# Side-chain variants of an antibody Fv against a bacterial DUF1330 protein

The target was a bacterial DUF1330 domain-containing protein.

Target sequence: MIKPAYWMARSQVINPAEYSEYVKRAGPASRDYGAEILSRGGRFEILEGTLQFQRFVLVKYPSFDAAMDFYHSQAYREAAAFRLSGAGINELVIVEGEDSG

Starting Fv, numbered sequentially along each chain: VH: EVQLVESGGGLVQPGGSLRLSCAASGFTFSDYIMNWVRQAPGKGLEWVGEIQRKNFNYTTHYAESVKGRFTISRDDSKNSLYLQMNSLKTEDTAVYYCARRDANLLKLQGVPPEPVPWGQGTTVTVSS VL: DIVMTQTPLSLSVTPGQPASISCKSSQSLEDWYGDNWLNWVLQKPGQSPQRLIYEASNRYSGVPDRFSGSGSGTDFTLKISRVEAEDVGVYYCMQDFGRFTFGQGTKLEIK

In silico complex, binder last:
Amino acid sequence: MIKPAYWMARSQVINPAEYSEYVKRAGPASRDYGAEILSRGGRFEILEGTLQFQRFVLVKYPSFDAAMDFYHSQAYREAAAFRLSGAGINELVIVEGEDSG
Amino acid sequence: EVQLVESGGGLVQPGGSLRLSCAASGFTFSDYIMNWVRQAPGKGLEWVGEIQRKNFNYTTHYAESVKGRFTISRDDSKNSLYLQMNSLKTEDTAVYYCARRDANLLKLQGVPPEPVPWGQGTTVTVSS
Amino acid sequence: DIVMTQTPLSLSVTPGQPASISCKSSQSLEDWYGDNWLNWVLQKPGQSPQRLIYEASNRYSGVPDRFSGSGSGTDFTLKISRVEAEDVGVYYCMQDFGRFTFGQGTKLEIK
């Protein structure tokens, strides 16, 4: 049984115009890898820590390899260029789930 | 105040050249992809082309109908967008608008920012 | 390029009656965050286009509340609850998800 994986991101948007180009491209590209959005800017509360992130994203993938393949895909890297141009500060991890996919 | 103001239109003969300008204010111009859009008399709106920002080497793309004849440039220090039109044809007769590619991520608090309003455009007439 | 298809292309309405304009895109205009990059503009006779709706459903400041936008993905609608004489003109949908493309326009007339 293949375990799911979770794409967990928190971000601060610095250049909204460039970040918008990233999200326009990343969304369609992620669908080819089985992405299931669990949260994308929903209500959140920072209970501990000093960083002032504005956005929290949680996406489920059918496997760790699927999430990693998306991250390394040409389509994602092209989308991410808009984010990595200085448009935001991101902390992004992929973690394997304990639940059955 | 956020606005875009087009200028430089006029009457020109077929085969002639003309340079349009767009002055931007009220936002950080260098952060945005910029576009030209046109409207021929009695017709709908048509995309002409776009220009990327500096971090993407100012790469340009054009509608097939103008490729090779029109050149988009920008001067970020002057908050200005330009359209150099060469080898003009009568079908290039139109009102030309500049347009900003908008952003919506400030919707994080539930109310997205309003996009830039349309300017008045600048009229190009290509006729003998 | 994303093809935008507007229907109807012409609409003749008695003052005070509702009007509805459909816009369909050849691919989804929804980004990763669930926002739809669809705009409605009105071009009154002899004027430049003016904004009515952005992000599918948000009224631009100064636009009367009789105008409303709805839809998501590939199917979008502009509604005017009670048409007035000043609403005459050509309505365009426009997407800014990819390279800007426009619907053919819907000419609204008073009969």

All structures and changes in binding were computed predictions, not measurements.

## 1. Light-chain W32Y

Grafting light-chain W32Y onto the starting design greatly loosened its predicted grip. In CDR-L1, the tryptophan had lain against target W7, Y22, V23, A26, G27 and I37, while its backbone hydrogen-bonded to V23 and R40. The tyrosine variant could not be placed reliably on the target, perhaps because a single ring covered too little of this largely nonpolar surface.

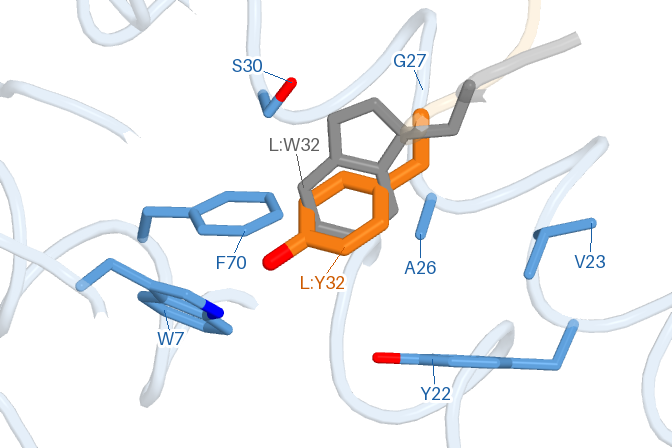
Light-chain W32Y, with the old side chain gray, the new one orange, and target residues including W7, Y22 and V23 blue. Each close-up shows one of several predicted models, with close polar atoms joined by dashes; a bond that most other predictions lack is treated as absent in the text.

## 2. Light-chain W37Y

When the binder carried light-chain W37Y, its predicted affinity fell sharply. This second CDR-L1 tryptophan had rested against S20 and K24 on a target helix. With tyrosine, the binding orientation became uncertain, suggesting that aromatic character alone could not replace the broad indole ring.

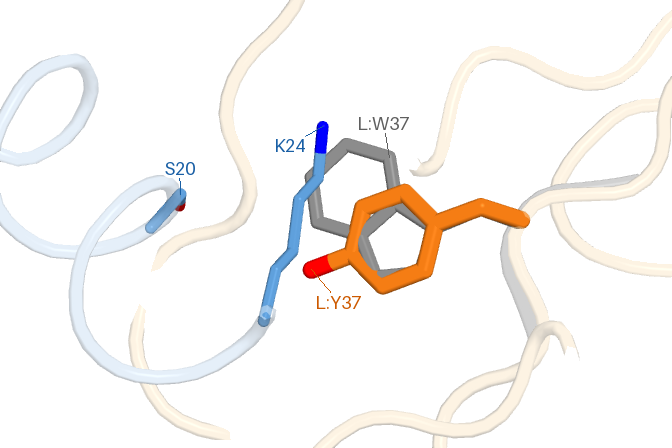
Light-chain W37Y beside target S20 and K24.

## 3. Light-chain W37Q

Compared with the working design, still the starting sequence, light-chain W37Q was predicted to reduce affinity greatly. Glutamine can form hydrogen bonds, but it probably lacked the flat surface that tryptophan had presented to target S20 and K24. No dependable model of the complex emerged.

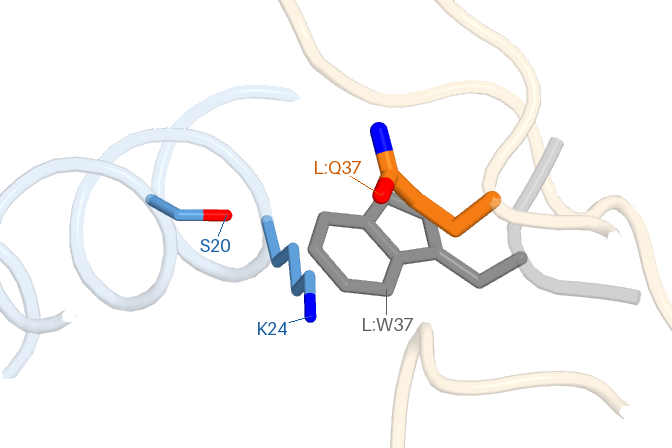
Light-chain W37Q with target S20 and K24.

## 4. Light-chain D31W

Introducing light-chain D31W severely weakened the modelled grip. The small CDR-L1 aspartate had sat against target V23 and K24. The variant's contacts could not be established, but so large a ring may have crowded the helix or displaced the neighboring light-chain W32.

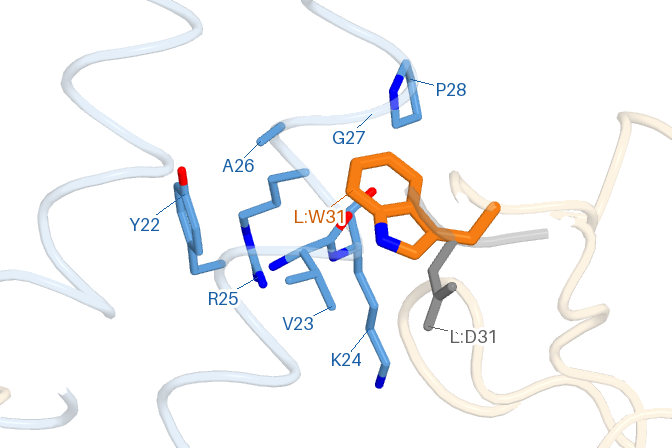
Light-chain D31W, overlaid on the earlier design's pose, beside target Y22 through P28.

## 5. Light-chain W37L

With light-chain W37L in the binder, computed affinity dropped steeply. Leucine kept the position facing target S20 and K24 hydrophobic, yet the variant found no convincing fit. Hydrophobicity was apparently insufficient without the size and shape of tryptophan.

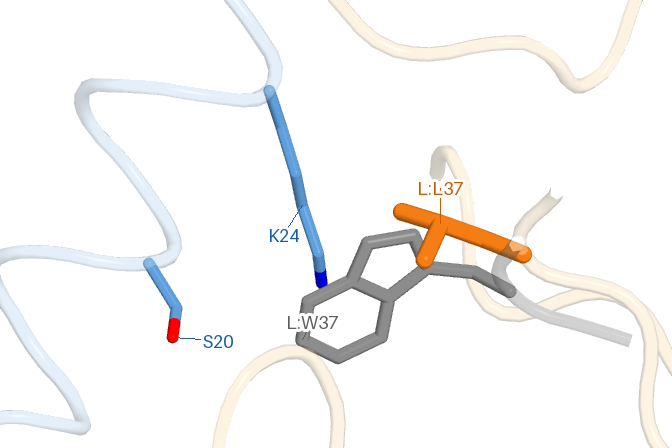
Light-chain W37L, overlaid on the earlier pose, near target S20 and K24.

## 6. Light-chain W37V

Relative to the working design, light-chain W37V was predicted to bind far more weakly. Short, branched valine probably could not reach target S20 and K24 as tryptophan had, and the complex was left poorly defined. Aromatic, polar and aliphatic replacements, all smaller than tryptophan, had now fared alike.

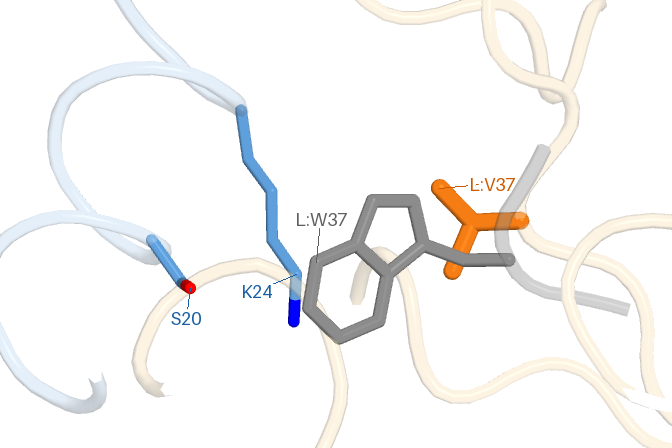
Light-chain W37V, superimposed on the earlier pose, with target S20 and K24.

## 7. Light-chain W32E

Placing light-chain W32E in the working design greatly loosened its predicted hold. The variant had no trustworthy bound arrangement. Glutamate likely gave up the ring's broad contact with target W7, Y22 and V23, and burying its charge there would have been costly.

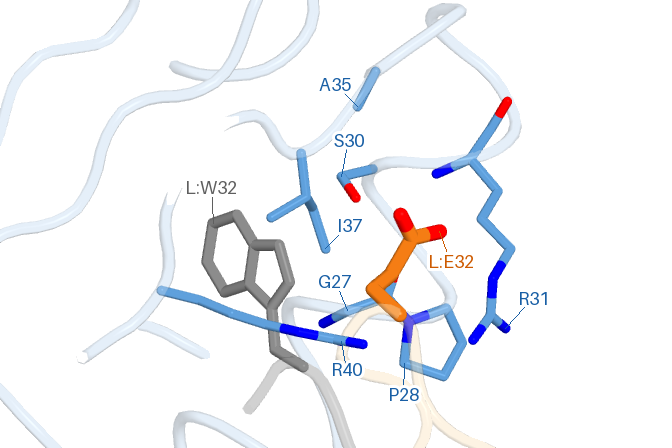
Light-chain W32E, overlaid on the earlier pose, near target G27, R31, I37 and R40.

## 8. Heavy-chain A103V

When the binder carried heavy-chain A103V, its expected affinity fell markedly. This CDR-H3 alanine had nestled against target P16 and A17 at the start of a helix. Valine left the binding mode unresolved, possibly because there was no room for its branch so near the backbone.

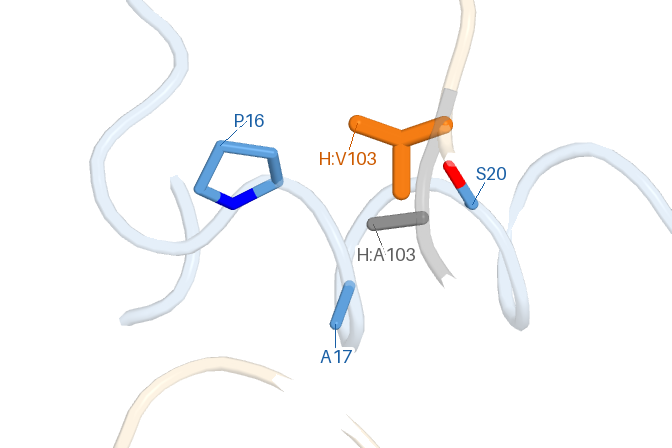
Heavy-chain A103V beside target P16, A17 and S20.

## 9. Heavy-chain A103I

Heavy-chain A103I, compared with the working design, was predicted to cause a large loss of affinity. Isoleucine branches like valine and is longer, and it too gave no reliable complex. Both results suggested that the space beside target P16 and A17 suited a small residue.

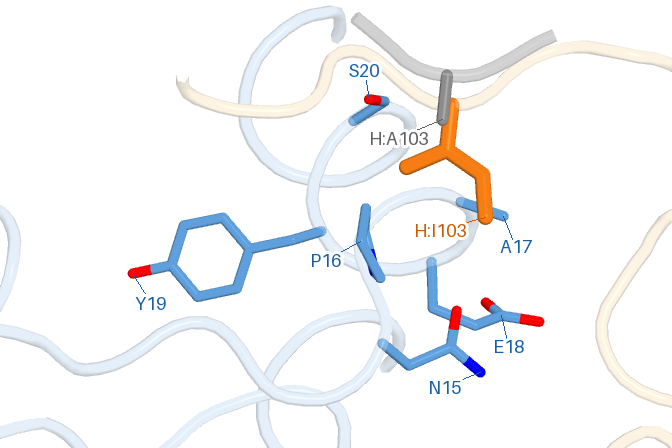
Heavy-chain A103I, superimposed on the earlier pose, beside target N15 through S20.

## 10. Light-chain F97R

Grafting light-chain F97R onto the working design severely weakened its computed grip. The CDR-L3 phenylalanine had touched target K24 and P28. Arginine's contacts could not be determined, but its positive charge plausibly clashed with that of the lysine and suited the nonpolar proline poorly.

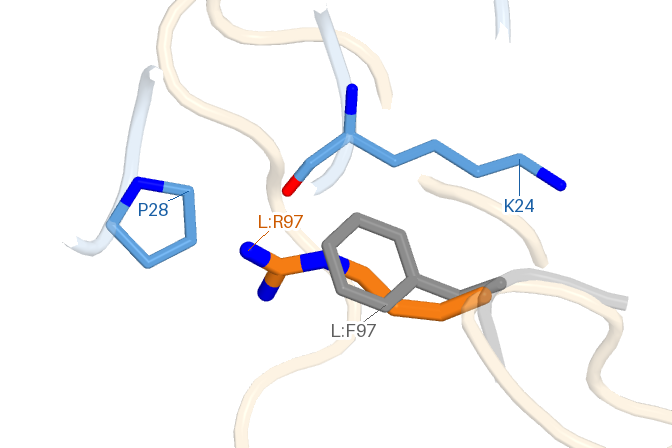
Light-chain F97R, overlaid on the earlier pose, with target K24 and P28.

## 11. Heavy-chain Y32L

With heavy-chain Y32L, predicted affinity dropped sharply. The CDR-H1 tyrosine had contacted only target A17, yet the leucine variant could not be positioned with any certainty. That modest contact did not readily explain so large a loss.

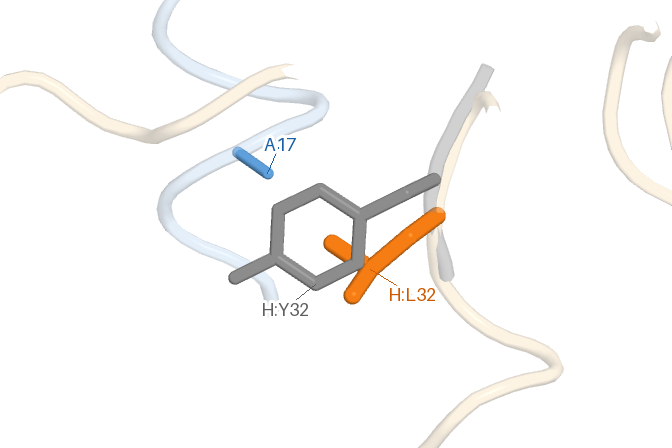
Heavy-chain Y32L next to target A17.

## 12. Light-chain Y33G

Against the working design, light-chain Y33G was predicted to reduce affinity, though less severely than the preceding mutations. The CDR-L1 tyrosine had spanned target Y19, V23 and R55, linking helix and strand. Glycine removed the ring and may have made the loop more flexible, and the bound geometry was uncertain.

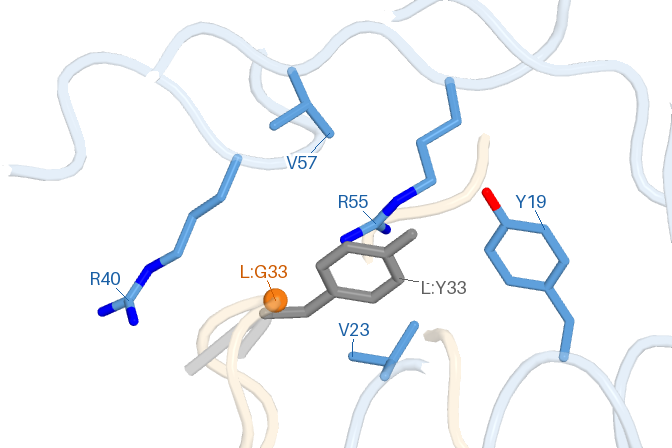
Light-chain Y33G among target Y19, V23, R40, R55 and V57.

## 13. Light-chain D96W

Introducing light-chain D96W greatly loosened the modelled grip. The backbone of this CDR-L3 aspartate had hydrogen-bonded to target K24. No credible complex was obtained with tryptophan, which removed a negative charge near the lysine and may also have distorted the loop.

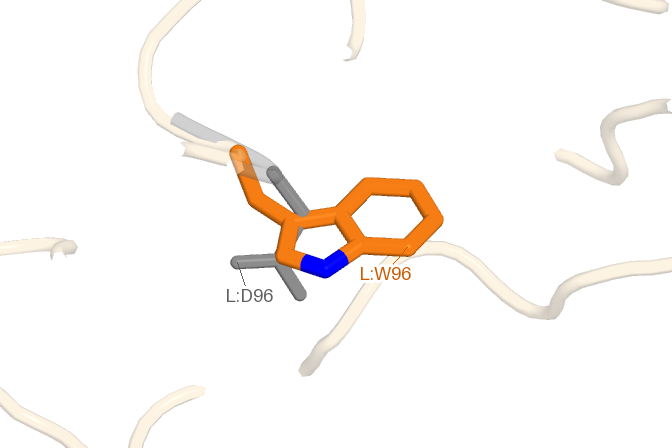
Light-chain D96W, with no target residue close enough to be drawn.

## 14. Light-chain F97L

When the binder carried light-chain F97L, its predicted affinity rose greatly. Leucine touched target K24 and P28 just as phenylalanine had, but the surroundings shifted. Light-chain D96 gained a salt bridge to target K24, and the backbones of heavy-chain D102 and light-chain E30 gained hydrogen bonds to target K24 and R31, respectively. Meanwhile, light-chain D31, W32 and W37 lost their respective contacts with target K24, I37 and S20.

The smaller nonpolar side chain may have let the lysine settle among better polar partners. The mutation was carried forward into the working design.

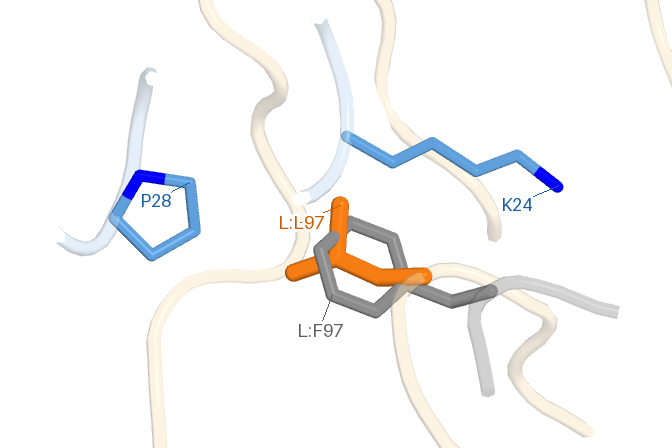
Light-chain F97L beside target K24 and P28.

## 15. Heavy-chain R53S

Compared with the updated working design, heavy-chain R53S was predicted to enhance affinity. The CDR-H2 arginine had contacted target E18 and F82 and formed a salt bridge with E18, whereas serine only grazed E18. However, heavy-chain F56 gained contacts with target E18 and S85, and the backbone of heavy-chain L108 formed a hydrogen bond to target Q54.

Removing the long side chain perhaps allowed a closer fit that outweighed the lost salt bridge. This mutation joined light-chain F97L in the working design.

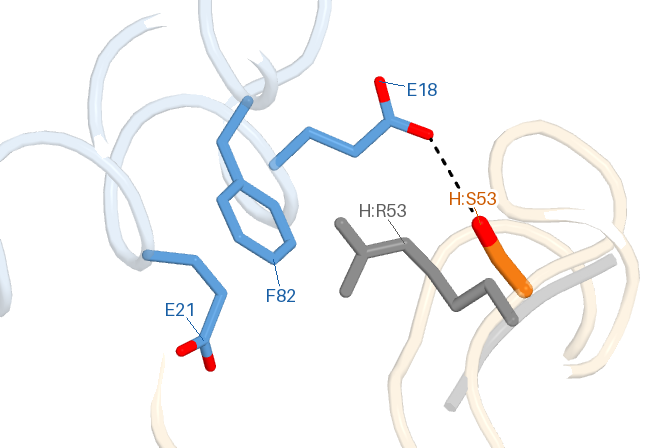
Heavy-chain R53S near target E18, E21 and F82.

## 16. Light-chain D96K

Grafting light-chain D96K onto the working design severely weakened its predicted hold. The aspartate had by now engaged target K24 through both a backbone hydrogen bond and a salt bridge. Reversing the charge presumably turned attraction into repulsion, and no well-defined complex resulted.

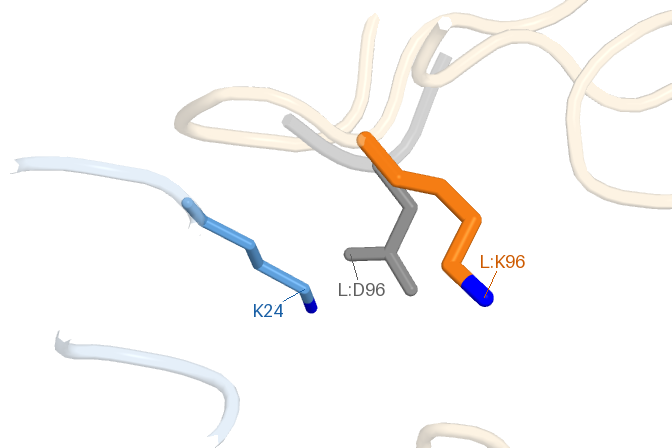
Light-chain D96K, overlaid on the earlier pose, with target K24.

## 17. Light-chain L97Q

With light-chain L97Q in the binder, computed affinity fell. Glutamine kept the contacts with target K24 and P28 and added a hydrogen bond to the K24 backbone, but heavy-chain L108 lost its hydrogen bond to target Q54. The new bond may not have repaid the cost of stripping water from the amide. Leucine was retained.

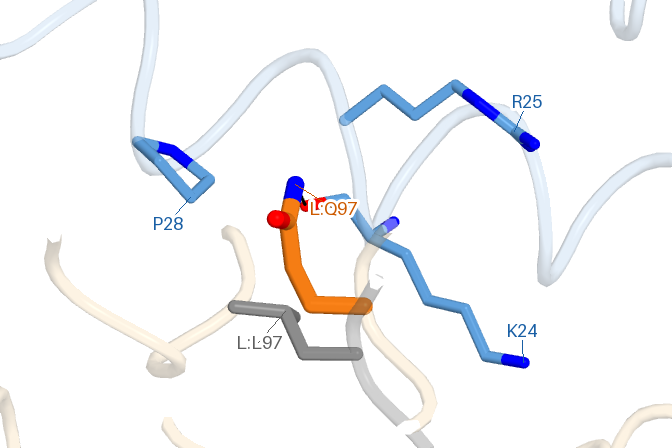
Light-chain L97Q beside target K24, R25 and P28.

## 18. Heavy-chain N57G

Heavy-chain N57G, compared with the working design, was predicted to leave affinity about the same. Neither asparagine nor glycine made a persistent target contact from this CDR-H2 position, which probably explained the tolerance. The mutation was not kept.

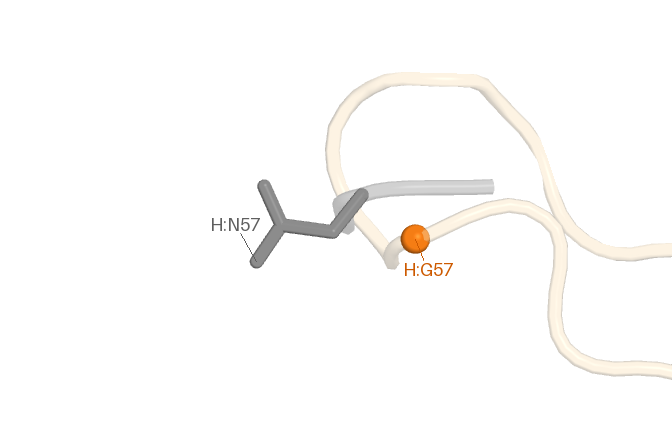
Heavy-chain N57G, with no target residue near enough to be shown.

## The best design and what the target favored

The best design combined light-chain F97L with heavy-chain R53S. It was predicted to bind far more strongly than the start, and its interface was modelled with confidence.

Final sequence: VH: EVQLVESGGGLVQPGGSLRLSCAASGFTFSDYIMNWVRQAPGKGLEWVGEIQSKNFNYTTHYAESVKGRFTISRDDSKNSLYLQMNSLKTEDTAVYYCARRDANLLKLQGVPPEPVPWGQGTTVTVSS VL: DIVMTQTPLSLSVTPGQPASISCKSSQSLEDWYGDNWLNWVLQKPGQSPQRLIYEASNRYSGVPDRFSGSGSGTDFTLKISRVEAEDVGVYYCMQDLGRFTFGQGTKLEIK

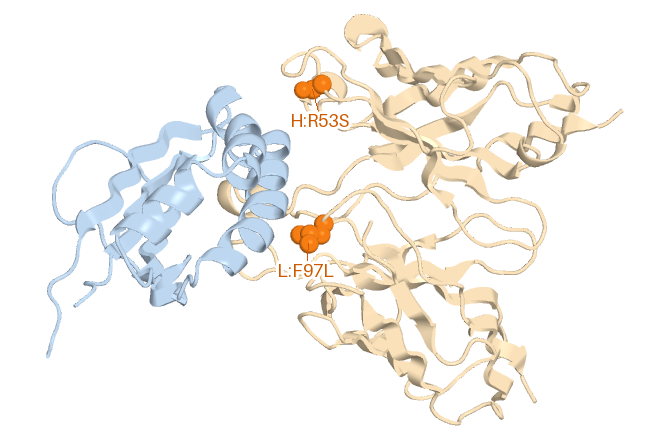
The final complex, with the target pale blue, the binder pale orange and the side chains that differ from the start as orange spheres.

The predictions favored a binder that gripped the target's helical stretch from P16 to P28 and surrounded K24. Around that lysine, the preferred light-chain residues were a broad tryptophan at 37, a negative aspartate at 96 and a medium-sized, nonpolar leucine at 97, assisted by the backbone of heavy-chain D102. Around target V23, the predictions favored light-chain D31, W32 and Y33, a small residue followed by two aromatics, while light-chain E30 paired with target R40.

On the heavy chain, they favored tyrosine at 32 and small residues at 53 and 103, although A103 made no steady target contact in the final model. Heavy-chain F56 and L105 supplied nonpolar contacts and R101 paired with target E21, but these positions were not varied.

The predictions argued against shrinking the contacting CDR-L1 aromatics, adding bulk at light-chain 31 or 96 or heavy-chain 103, and placing positive charge at light-chain 96 or 97. Nor did they reward polar bonds for their own sake: a close fit appeared to matter more than a salt bridge at heavy-chain 53, and a nonpolar side chain more than a hydrogen bond at light-chain 97.